# Design review: a minibinder for a putative Se/S carrier protein-like domain

The target was a putative Se/S carrier protein-like domain-containing protein from Chloroflexota.

Target sequence: MAKTFSVLLFHTSSHAIRAEKLLEEKGTACKLIPVPRHLSSDCGVCVRVRRQDRDKAEKLLEGAGVEVVEVHDL

Starting binder: SDEEIVKEVLELFKDKLEEFEKEYKIKLSKEIIENLELVVRISKKNGIDPKSPTFLDVALVNIHYFAKHGKPASDEWIIKVIENYKEKELKKLQ

Nothing was tested at the bench: all structures and effects on binding are a model's predictions.

Design 1. Binder Val61, in helix 3, was changed to Phe; the valine had rested against target Ser13 and Val45. The design was far less likely to bind, by the model. Phe61 kept Val45 but exchanged Ser13 for Leu32, and binder Trp77 picked up target Lys31 and Ile33. The ring probably needed more room than the site offered.

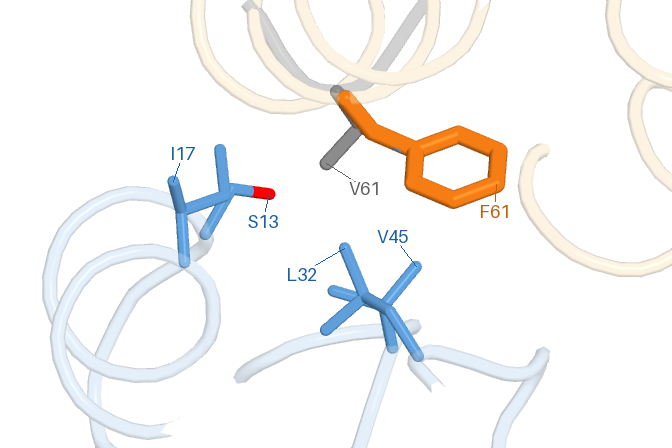
Val61 to Phe near target Ser13, Leu32 and Val45, with the old side chain gray, the new one orange and target residues blue. The close-ups each come from a single predicted structure, whose polar contacts are dashed; some don't hold up in repeat predictions, and the text doesn't count them.

Design 2. Binder Tyr85, in helix 4, became Asn. The tyrosine had covered target Cys43 and Gly44 and hydrogen-bonded to the Gly44 backbone. This underperformed the starting design in silico. Asn85 kept the bond but lost the packing, suggesting that the ring's surface mattered. Binder Asp57 also lost its bond to the target Ser13 backbone.

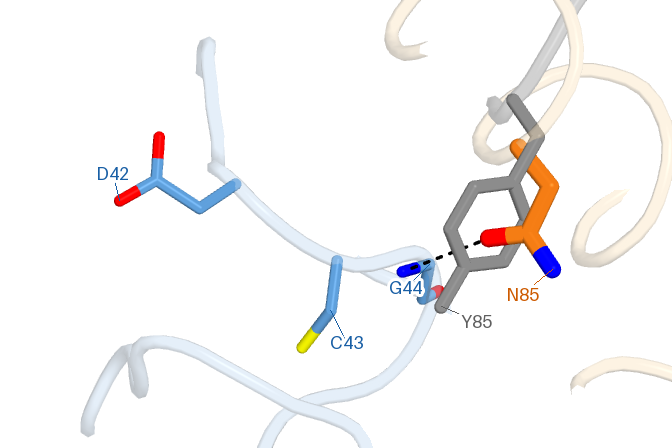
Tyr85 to Asn beside target Asp42, Cys43 and Gly44.

Design 3. Binder Asp57, hydrogen-bonded from helix 3 to target Ser13, went to Leu, and binder Trp77, lying on target Pro34 from helix 4, went to Tyr. The pair was expected to hurt badly. The model could not place the binder reliably. Leucine's side chain cannot hydrogen-bond, a plausible cause, but neither change was tested alone.

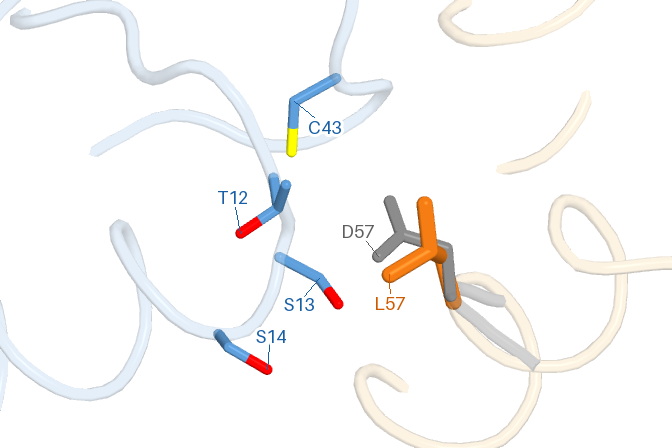
Asp57 to Leu, overlaid on the earlier pose, near target Thr12, Ser13 and Ser14.

Design 4. Tyr replaced binder Val81, which had touched target Pro34 and Val45 from helix 4. By the model, binding became much less likely. Tyr81 kept both neighbors and added Gly44, but binder Asp57 lost backbone hydrogen bonds with target Ser13. The larger residue may have pushed the surfaces out of register.

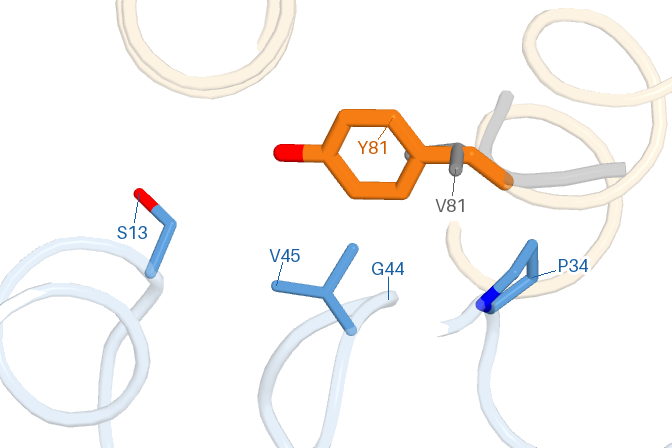
Val81 to Tyr among target Pro34, Gly44 and Val45.

Design 5. Binder Asp57 became Glu, and Lys91, in helix 4, became Arg. They had hydrogen-bonded to target Ser13 and Ser40, respectively. The design outperformed the start in silico and became the current lead. Glu57 still bonded to Ser13, while Arg91 kept Ser40 and added a bond to the Ser41 backbone and a salt bridge with Asp42. Arginine's broad, charged tip likely suited this polar loop, though its share of the gain was not isolated.

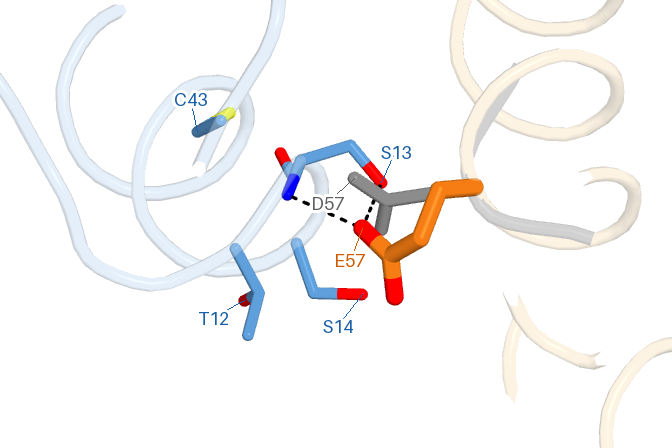
Asp57 to Glu beside target Thr12, Ser13 and Ser14.

Design 6. Binder Asn84, whose hydrogen bonds from helix 4 reached the backbone of target Val35 and Gly44, was changed to Leu. This was expected to hurt. Leu84 touched Pro34, Val35 and Gly44 without bonding to them, and binder Arg91 lost its salt bridge. Nonpolar contact was apparently a poor trade for satisfying the target's backbone.

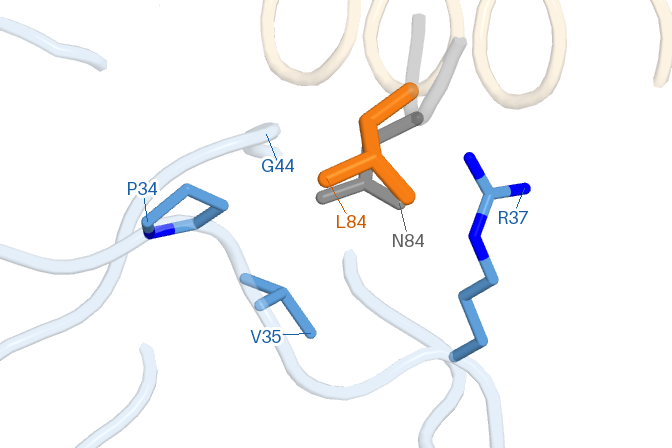
Asn84 to Leu near target Pro34, Val35 and Gly44.

Design 7. Binder Lys88, in helix 4, went to Ile. The lysine had touched target Asp42 and hydrogen-bonded to its backbone. The result was more likely to bind, by the model, and became the current lead. Ile88 gave up the bond and nestled against Ser41, Asp42 and Cys43. A compact, branched side chain probably fitted this loop better than a flexible one.

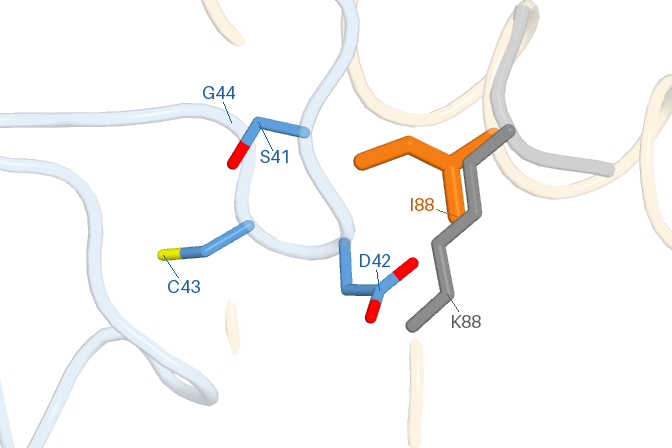
Lys88 to Ile against target Ser41, Asp42 and Cys43.

Design 8. The binder's changes were Glu57 to Ser, Tyr85 to His and Ile88 to Ser. The old residues had engaged target Ser13, Cys43 and Gly44, and Ser41 through Cys43, respectively. The design heavily underperformed the current lead in silico. Ser57 only grazed Ser13, Ser88 retained just Asp42, and His85 preserved the tyrosine's contacts. Lost reach at 57 and lost packing at 88 were both plausible causes.

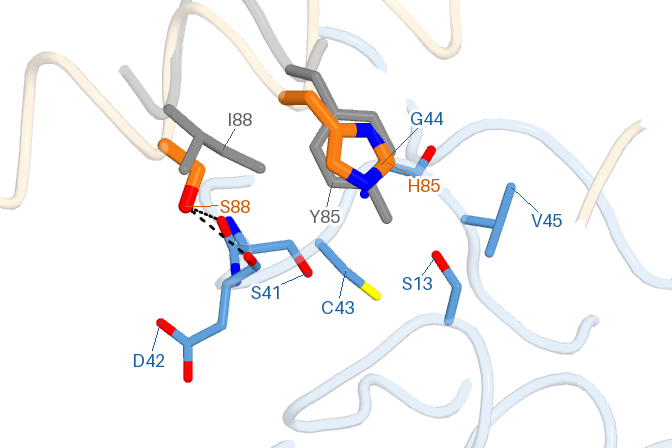
Tyr85 to His and Ile88 to Ser along target Ser41 through Val45.

Design 9. Trp replaced binder Asn84, the link to the backbone of target Val35 and Gly44. It was expected to hurt considerably. Trp84 kept the Val35 bond and spread over Leu39, Ser40 and Ser41, but the Gly44 bond vanished and binder Ile88 lost target Ser41. The indole probably crowded the loop.

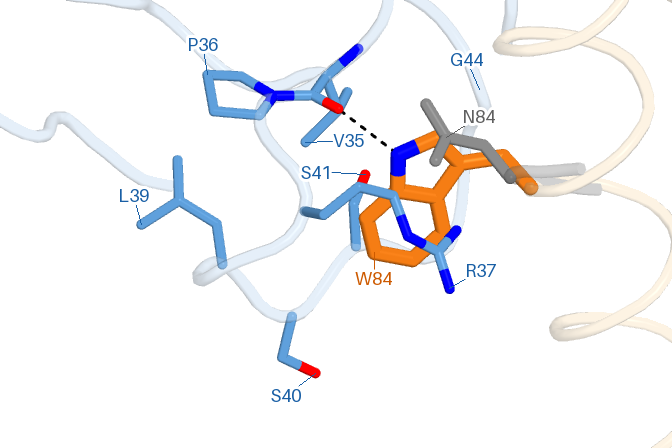
Asn84 to Trp near target Val35, Leu39, Ser40, Ser41 and Gly44.

Design 10. Binder Asn84 went to Asp, Tyr85 to His and Glu87 to Leu. Asn84 had bonded to target Val35 and Gly44, Tyr85 had covered Cys43 and Gly44, and Glu87, also in helix 4, had only brushed Arg37. The model rated this far less likely to bind. Asp84 lost the Val35 bond, His85 kept its predecessor's contacts and added a bond to Ser13, and Leu87 found no lasting partner. Losing asparagine's amide donor may have mattered, but the changes could not be separated.

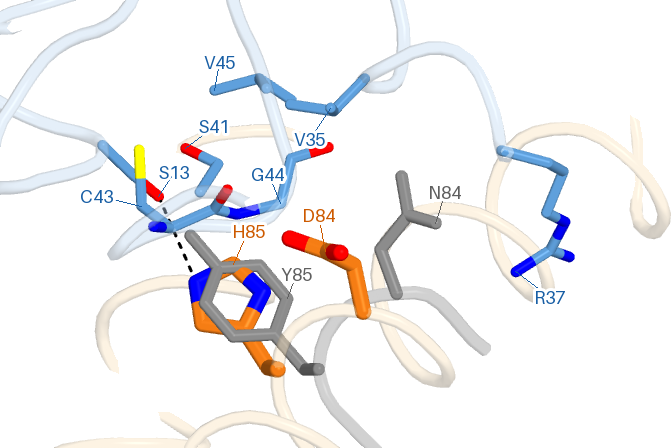
Asn84 to Asp and Tyr85 to His near target Ser13, Val35, Cys43 and Gly44.

Design 11. Binder Glu57 and Lys68, both in helix 3, became Pro, and Glu83, in helix 4, became Lys. They had respectively bonded to target Ser13, formed salt bridges with Glu20 and Glu24, and bonded to Arg37. In silico, the design underperformed by a wide margin. No dependable binding arrangement emerged. The prolines could have disrupted the helix, and Lys83 could have repelled target Arg37.

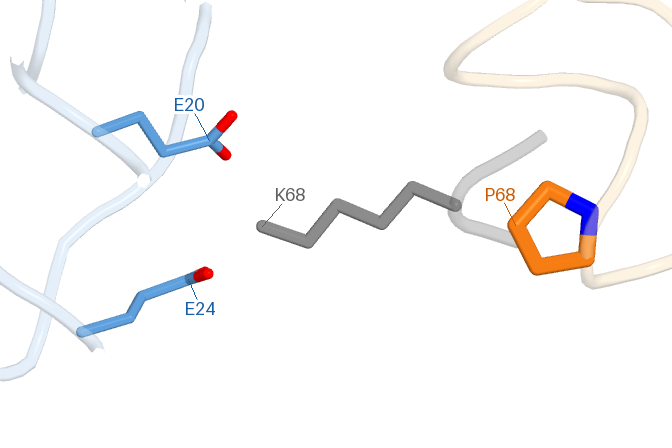
Lys68 to Pro, overlaid on the earlier pose, opposite target Glu20 and Glu24.

Design 12. The binder's changes were Tyr24 to Met in helix 1, His64 to Trp in helix 3, and Trp77 to Phe. Tyr24 had touched target Ile17 and Lys21, His64 had touched Ile17 and bonded to Glu20, and Trp77 had covered Pro34. Together they were expected to help, giving a new current lead. Met24 and Phe77 kept the same partners, while Trp64 kept histidine's and added Lys21. Binder Glu23 gained packing against target Arg18, and Arg91 lost its bond to target Ser40. The indole plausibly covered more of the target helix while still donating a hydrogen bond, but no change was tested singly.

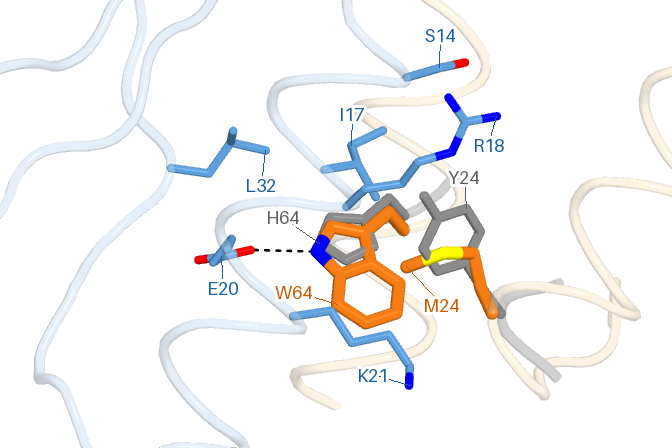
His64 to Trp and Tyr24 to Met around target Ile17, Glu20 and Lys21.

Design 13. Binder Asn84 became Leu and Arg91 became Asn. The former had bonded to target Val35 and Gly44, the latter to Ser41 and Asp42. Binding was less likely than for the current lead, by the model. Leu84 again offered only packing, and Asn91, probably too short, made no stable contact. Either loss could have contributed.

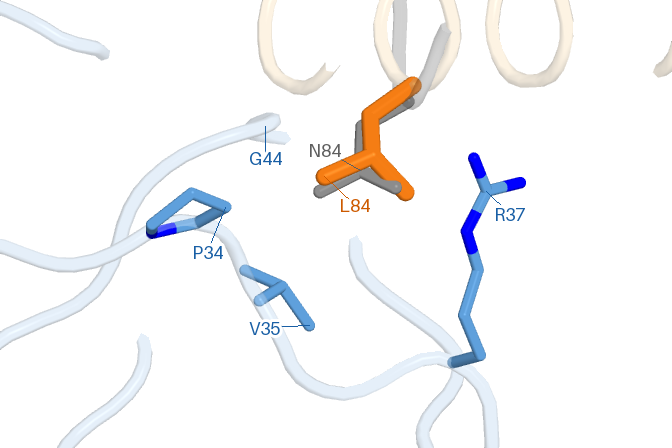
Asn84 to Leu near target Val35, Arg37 and Gly44.

Design 14. Binder Met24 reverted to Tyr, Glu57 to Asp and Arg91 to Lys. They had contacted target Ile17 and Lys21, Thr12 and Ser13, and Ser41 and Asp42, respectively. The combination underperformed in silico. Tyr24 added Arg18, but Asp57 lost Thr12 and a bond to the Ser13 backbone, and Lys91 bonded only to Ser40. This was consistent with the longer Glu and Arg reaching their partners better.

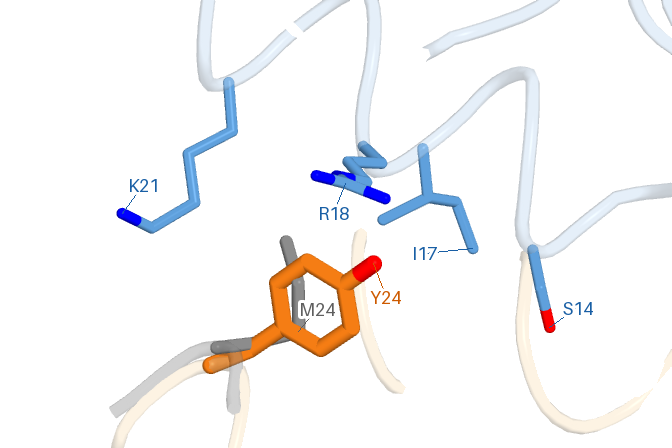
Met24 to Tyr beside target Ile17, Arg18 and Lys21.

Design 15. Binder Asn84 went to Glu and Arg91 to Leu, altering the residues bonded to target Val35 and Gly44, and to Ser41 and Asp42. These changes were expected to hurt severely. Glu84 touched Val35 and Gly44 without hydrogen bonds, and Leu91 had no consistent partner. The pair probably removed polar anchoring, and may have added repulsion from target Asp42.

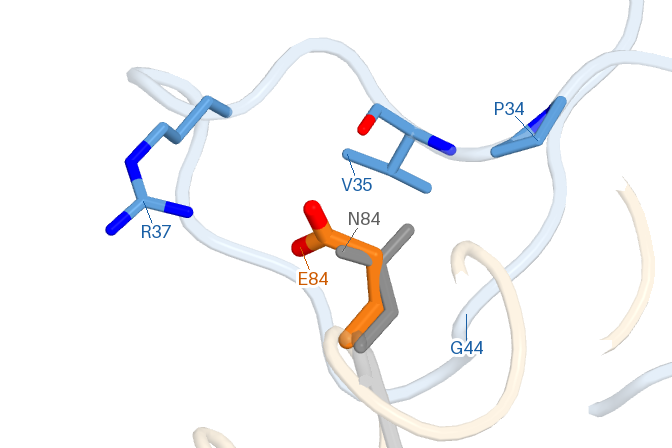
Asn84 to Glu near target Val35, Arg37 and Gly44.

Design 16. Binder Val61, now touching only target Val45, was changed to Phe. The design was less likely to bind than the current lead, by the model. Phe61 again reached Leu32, and binder Phe77 gained target Ile33. The extra contacts did not explain the decline; as in design 1, excess bulk was the likely problem.

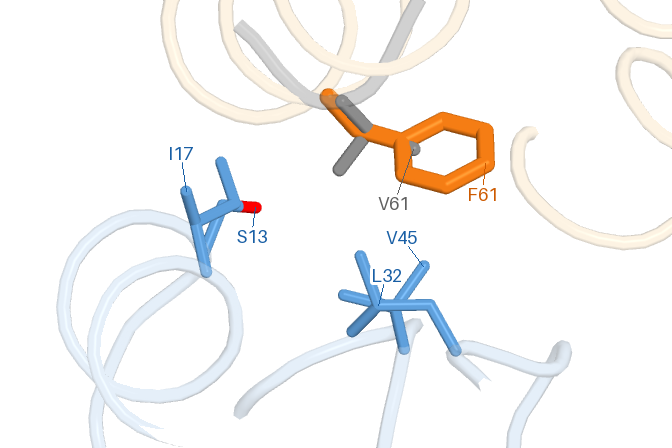
Val61 to Phe near target Leu32 and Val45.

The best overall was design 12, which carried Met24, Glu57, Trp64, Phe77, Ile88 and Arg91 and far outperformed the start in silico. Its interface was predicted with confidence.

Final binder: SDEEIVKEVLELFKDKLEEFEKEMKIKLSKEIIENLELVVRISKKNGIDPKSPTFLEVALVNIWYFAKHGKPASDEFIIKVIENYKEIELRKLQ

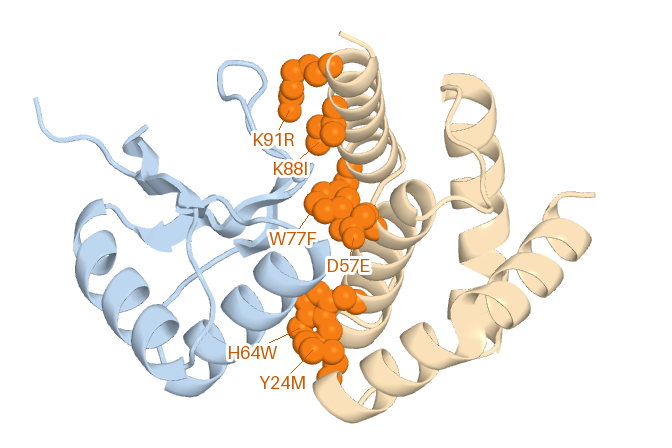
The final complex, with the target pale blue, the binder pale orange and side chains that differ from the start as orange spheres.

The predictions favored small nonpolar residues at binder positions 61 and 81, against target Val45, and an amide at 84 to bond with the backbone of target Val35 and Gly44. Along the target's Ser41 to Gly44 loop, they favored Tyr85 and branched Ile88. With support only from combined changes, they also favored a long acid at 57 for target Ser13, Arg91 for target Asp42, Phe77 over target Pro34, and Met24 and Trp64 around target Ile17 and Lys21. The best design retained salt bridges from binder Glu23, Lys68 and Glu83 to target Arg18, Glu20 and Glu24, and Arg37, respectively. The predictions argued against aromatic bulk at 61, 81 or 84, any tested replacement of Asn84 and, less directly, prolines in helix 3 or short side chains at 57 and 91.